Designing a small binder for a Photorhabdus adhesin

The chemical problem at this site is one of mixed character. A leucine, an isoleucine and a tyrosine offer nonpolar surface, but they sit among charged side chains, asparagines and loop backbone, all of which give up water when covered. The target is an adhesin from Photorhabdus, possibly just one domain of it, and the binder is a 71-residue minibinder.

Target sequence: MKYSSIAYTIICLMPFYATGAGKLKDVCDGKLIANTSISSINITSNQNGNGPAMNVLVEGKWYDTYLTPGITEGNGVYGLYDMSHNAYLNALEVNICVRLGNLRGIELIYRP

Starting binder: GLSLDKDSNGTLVFKEGDLIIEMKLKDGTVDVTFRKLSESVSDKFIEKKIEDVKDDFKDRPDITLNFKVEN

Predicted starting complex, target first:
Amino acid sequence: MKYSSIAYTIICLMPFYATGAGKLKDVCDGKLIANTSISSINITSNQNGNGPAMNVLVEGKWYDTYLTPGITEGNGVYGLYDMSHNAYLNALEVNICVRLGNLRGIELIYRP
Amino acid sequence: GLSLDKDSNGTLVFKEGDLIIEMKLKDGTVDVTFRKLSESVSDKFIEKKIEDVKDDFKDRPDITLNFKVEN
């Protein structure tokens, strides 16, 4: 592997700014669906026997996030709901991160 | 679609809450193994994840899926 030294140098010299820290595409641990919108949203009180979940409809497919710790993610899921709800209510363009039917992230796109 | 590629064994490991999902690709077969990290992971949740995996591969008739639950 002739790239090991060059790769370390490039990584050390490049600012994390080039990686887009904070951009969903750079931290998504699944598939990014870009420049889309939420066409429907709901909350259920007990989904599949695992407590409350939020569901969003994007491009004809439903994605879920369970709001119970230990089933999906930790404390951040309520922020995910808030951003998804606002995106739906305001018809915002979004990028979302999904994985195996699970909504893992959302990024609101502002266009003046 | 989930992309299964590269690395030495073609293995991807995902964590969703207390559920571990391991996917091993070999010769057009994906072996999907579920491991529960806690009893809070219901069998219904795993059944739902099985359907999610099947849905992700619905346009890939060249792929054979096998499912297994381990403890």

Every structure and every effect on binding here is computed, and none is measured. The starting binder presents its first two strands, its first helix and nearby loops to the target. Each step alters the best design so far, and replacements always refer to the binder.

With K48G in place, predicted binding is weaker than for the starting design. Helix residue K48 forms a salt bridge with target D64, and the variant has no reliable pose. Glycine removes the charge and may also loosen the helix.

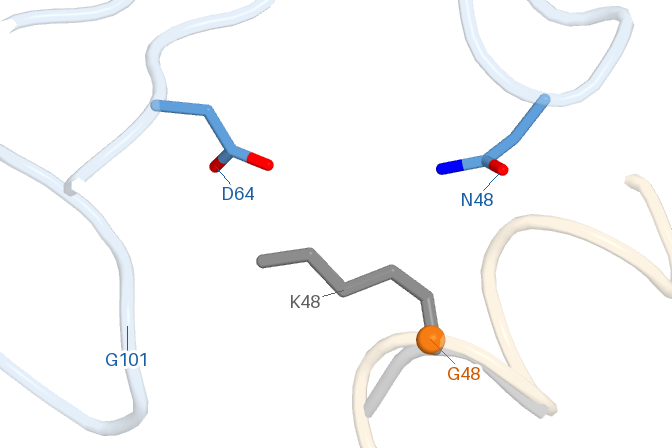
K48G overlaid on the earlier pose near N48, D64 and G101, with the old side chain gray, the new one orange and target residues blue. Each close-up shows one of several predicted models, with close polar atoms joined by dashes; the discussion ignores those that don't recur across predictions.

Honestly, G1A/F45L/K49M/D56E looks like a large step backward in the prediction. On the helix, F45 rests against target Y66 and I71, K49 hydrogen-bonds to the target L100 backbone, and D56 pairs with target K61. Methionine cannot donate that hydrogen bond, but without a credible pose I can't single it out.

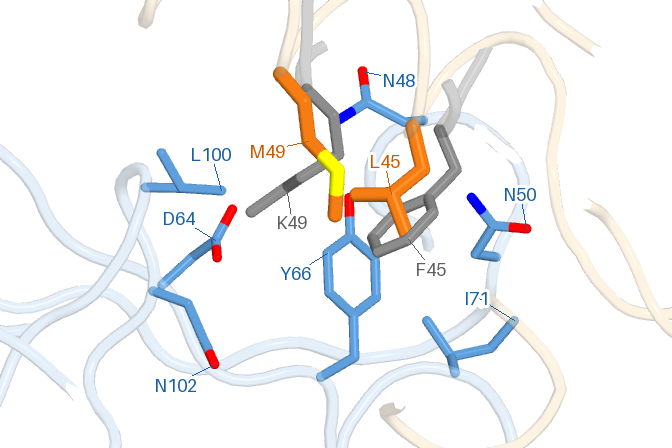
F45L/K49M overlaid on the earlier pose near target D64, Y66, I71 and L100.

I'd call E16M/G17T/F45Y/D55E a heavy loser for predicted binding. It removes a like-charge approach between E16 and target D64, but also restricts a loop glycine, adds a hydroxyl at F45 and lengthens an acid paired with target K61. No dependable pose remains.

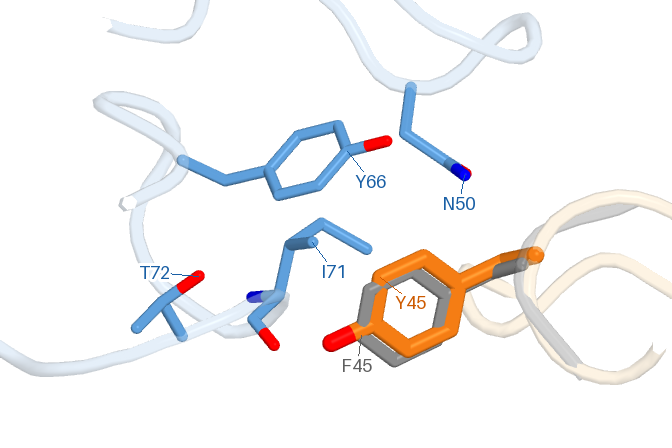
F45Y overlaid on the earlier pose near target N50, Y66 and I71.

The set G1Y/L2I/K44R/D52S is predicted to underperform the best design so far. The first two positions only graze the target, while helix residues K44 and D52 lie against target N48 and L100/G101, respectively. Serine may cover less of that loop, though the placement is too uncertain to tell.

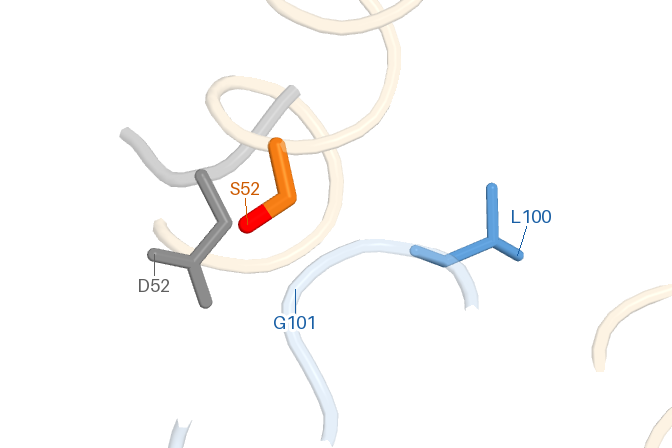
D52S beside target L100 and G101.

With K15H/K44Q/F45H/D56S in place, modelled binding is much weaker, and the pose is unresolved. Position 45 becomes more polar beside target Y66 and I71, and position 56 loses the charge that pairs with target K61. Either could contribute.

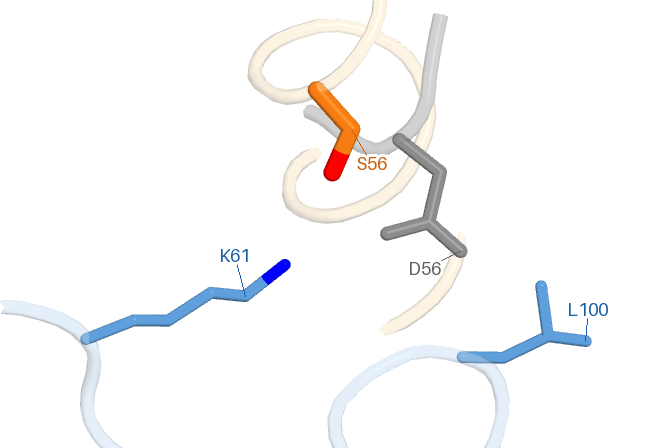
D56S overlaid on the earlier pose near target K61 and L100.

K15R alone looks like a large computed setback. This first-strand lysine hydrogen-bonds to target R99 through its backbone, which arginine shares, so the contacts don't explain why a convincing pose disappears.

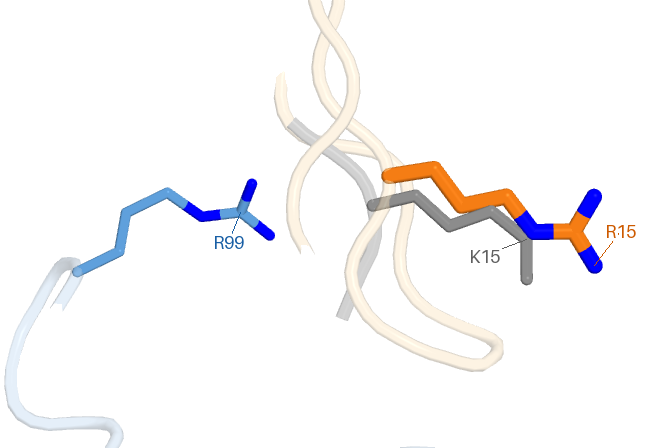
K15R overlaid on the earlier pose near target R99.

I'd call G1Y neutral for predicted binding. The terminal glycine just brushes target K31, whereas tyrosine lies against target G30, R99 and L100. The binder shifts, gaining backbone hydrogen bonds from E16 and D18 to target N50 and losing K44's contact with target N48. The gains bring no net benefit, so the starting design stays.

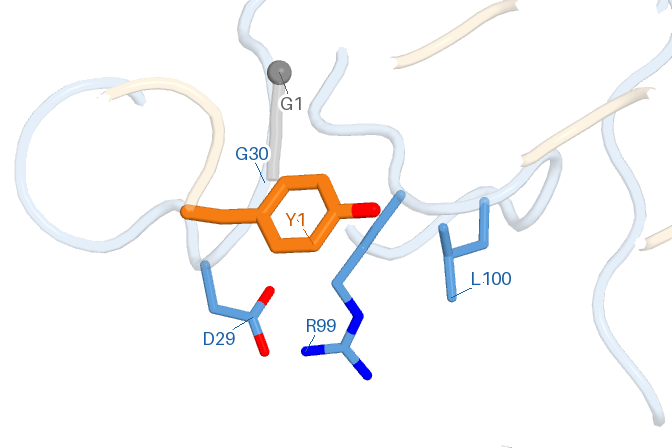
G1Y near target G30, R99 and L100, with the old binder overlaid on the new pose.

The set G1L/I21L/K49R/D52Y falls far below the best design so far in the prediction. Second-strand I21 and helix residues K49 and D52 all meet target L100. Larger side chains could crowd that loop, but there is no trustworthy pose to check.

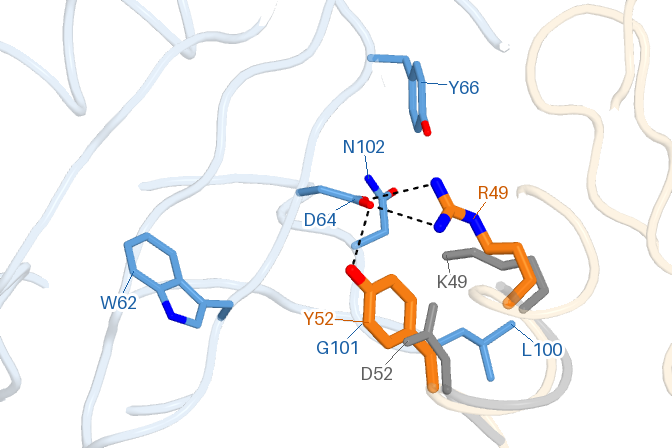
D52Y/K49R near target D64, L100 and G101.

With F14Y/F45N/K48Y/V53M in place, expected binding is much weaker, again without a settled pose. F14 and V53 both touch target L100 and both grow, while position 45 loses its nonpolar ring and position 48 its salt bridge. The effects can't be separated.

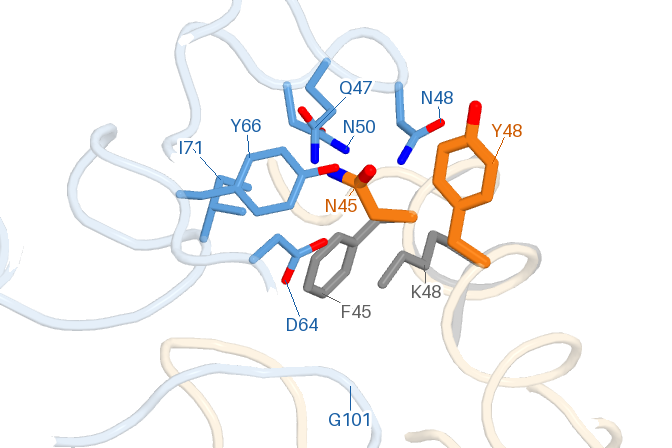
F45N/K48Y overlaid on the earlier pose near target D64, Y66 and I71.

E16D/D18V/K49R/D56N looks like a step backward in the model. Loop residue D18 shares a backbone hydrogen bond with target G70, and branched valine might distort that loop. Asparagine at 56 also gives up the salt bridge to target K61. The new placement is doubtful, so these remain guesses.

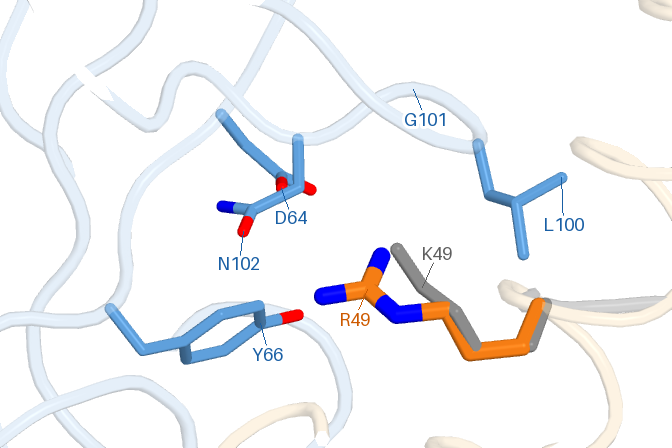
K49R overlaid on the earlier pose near target D64, Y66 and L100.

I'd call F45L a winner for predicted binding, and it is carried forward. Leucine keeps target Y66 but trades target I71 for N48 and N50. As the binder shifts, the E16 and D18 backbones hydrogen-bond to target N50, and S40 to the target G49 backbone, while S42's backbone-directed bond and K44's contact with target N48 are lost. The smaller nonpolar side chain may seat better against this loop. Its earlier appearance with three other replacements concealed the benefit.

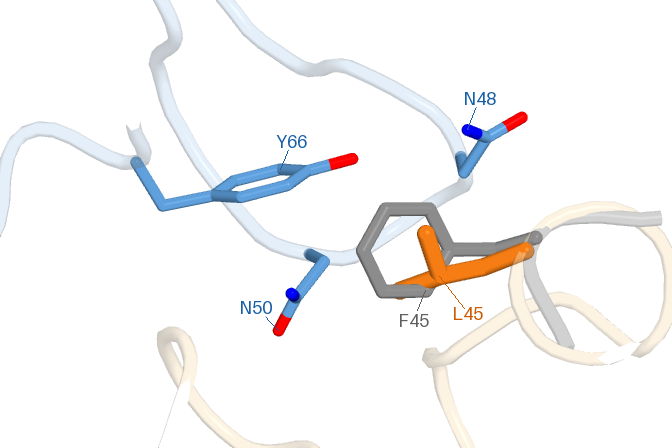
F45L near target N48, N50 and Y66, with the old binder overlaid on the new pose.

D55E is predicted to underperform the best design so far. Helix residue D55 forms a salt bridge with target K61, whereas glutamate finds no lasting partner. The charge is unchanged, so the extra methylene probably misplaces the carboxylate.

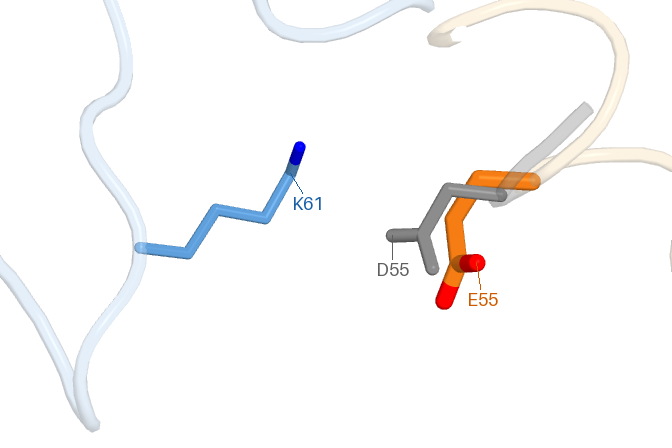
D55E beside target K61.

With G1S in place, computed binding is much weaker. The glycine only skims target G30 and K31, which doesn't explain why serine leaves the binder without a reliable pose.

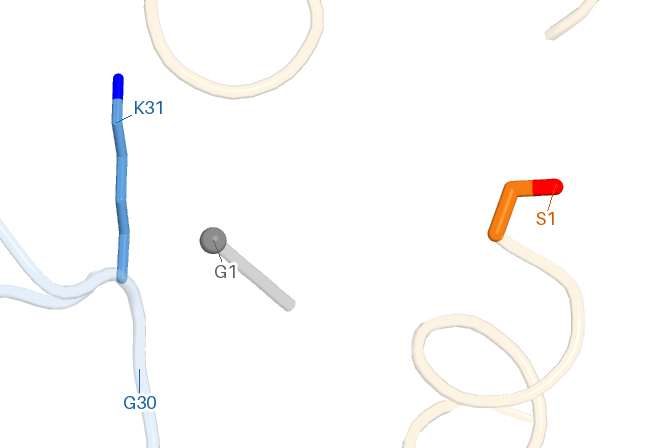
G1S overlaid on the earlier pose near target G30 and K31.

Honestly, F14Q looks like a large predicted improvement, and it joins F45L. The first-strand phenylalanine lies against target R99 and L100. Glutamine keeps that contact and adds hydrogen bonds to both the backbone and side chain of R99, against which binder L12 now also settles. An amide can satisfy polar groups that a phenyl ring merely covers, which probably explains the gain.

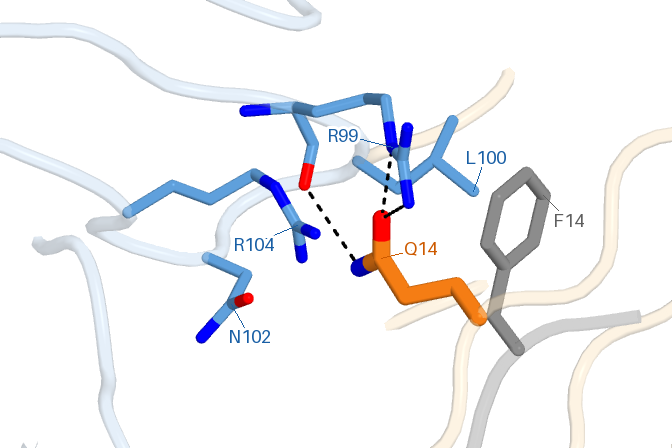
F14Q among target R99, L100, N102 and R104.

I'd call M23L/S40E/K44E/L65M a winner in the prediction, and all four are kept. Second-strand position 23 still touches target L100, now joined by binder L4. E40 loses serine's hydrogen bond to target G49, but S42 gains bonds to the backbone and side chain of target N48. E44 stays peripheral, and fourth-strand M65 makes no consistent target contact. The benefit may be indirect, and belongs to the set.

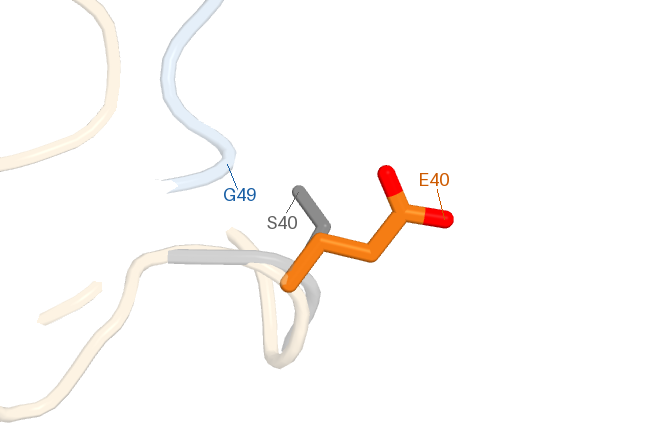
S40E beside target G49.

K48R is predicted to roughly match the best design so far, and is not kept. By now K48 only brushes target W62, D64 and G101, and arginine just as lightly brushes target Q47 and N48. Binder K49 now holds the salt bridge to target D64, which may explain the indifference.

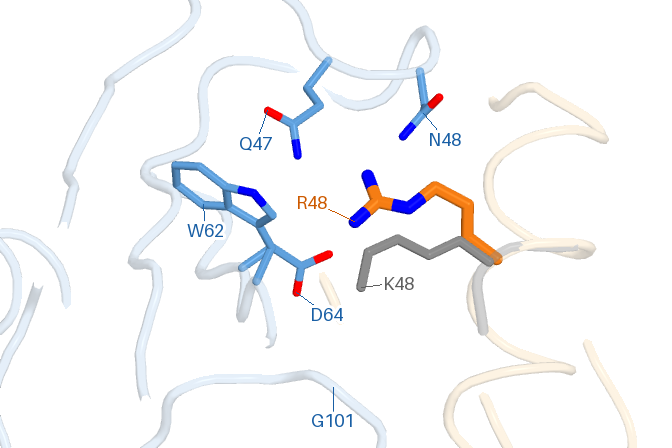
K48R near target Q47, N48, W62 and D64.

With L12F/Q14F/E40Q/K49R in place, modelled binding is much weaker. Position 12 loses target R99, F14 cannot make glutamine's hydrogen bonds, and Q40 remains marginal. R49 keeps target D64 but loses the target L100 backbone. The pose shifts, and new backbone bonds from K15 and S42 replace those from E16 and D18 to target N50. The loss fits the earlier result at position 14, though the other replacements may share the blame.

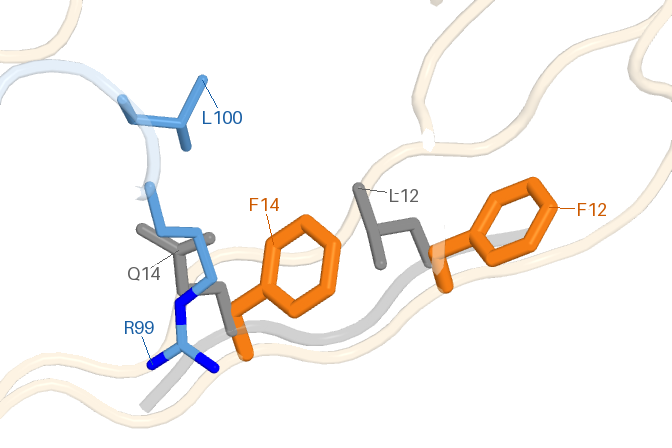
Q14F/L12F near target R99 and L100, with the old binder overlaid on the new pose.

Q14M/K49L/D52I/D56E looks like a large predicted step backward, with no secure pose. Nonpolar side chains replace Q14's hydrogen bonding to target R99 and the salt bridges of K49 and D52 to target D64 and K61. D56, now bonded to the target L100 backbone, also lengthens. Stripping out so many polar partners is a plausible cause.

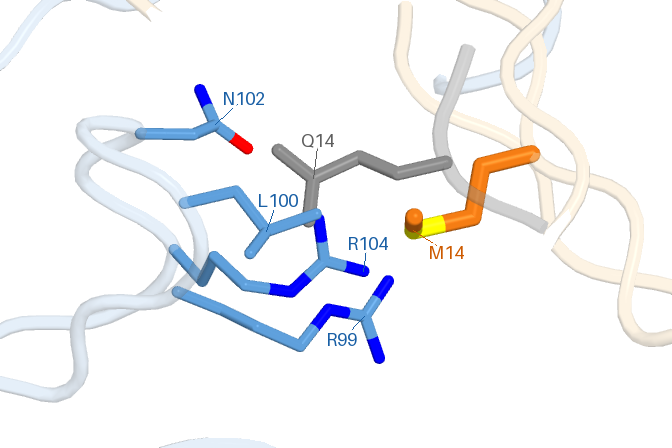
Q14M overlaid on the earlier pose near target R99 and L100.

The best design overall carries F14Q/M23L/S40E/K44E/F45L/L65M. It is predicted to bind far better than the start, and its modelled interface is confident.

Final binder: GLSLDKDSNGTLVQKEGDLIIELKLKDGTVDVTFRKLSEEVSDELIEKKIEDVKDDFKDRPDITMNFKVEN

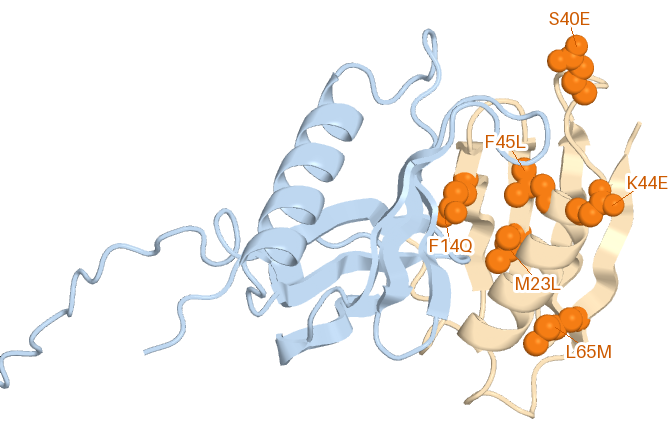
The final complex, with the target pale blue, the binder pale orange and side chains that differ from the start as orange spheres.

The predictions favor nonpolar contact around target L100, from binder L4, I21 and L23, with polar partners for the surrounding groups. The strongest single lesson is glutamine at 14, which both covers and hydrogen-bonds to target R99, with L12 alongside. At 45 they prefer leucine to phenylalanine against target N48, N50 and Y66, with S42 and the E16 and D18 backbones bonding to those asparagines. On the helix, the favored design uses K49 for target D64, aspartates at 52 and 55 for target K61, and D56 for the target L100 backbone, although only position 55 is tested alone.

The predictions argue against lengthening D55, returning phenylalanine to 14 or making several polar contacts nonpolar at once. K48G, K15R and G1S are also disfavored where tried, the latter two for reasons the contacts leave open.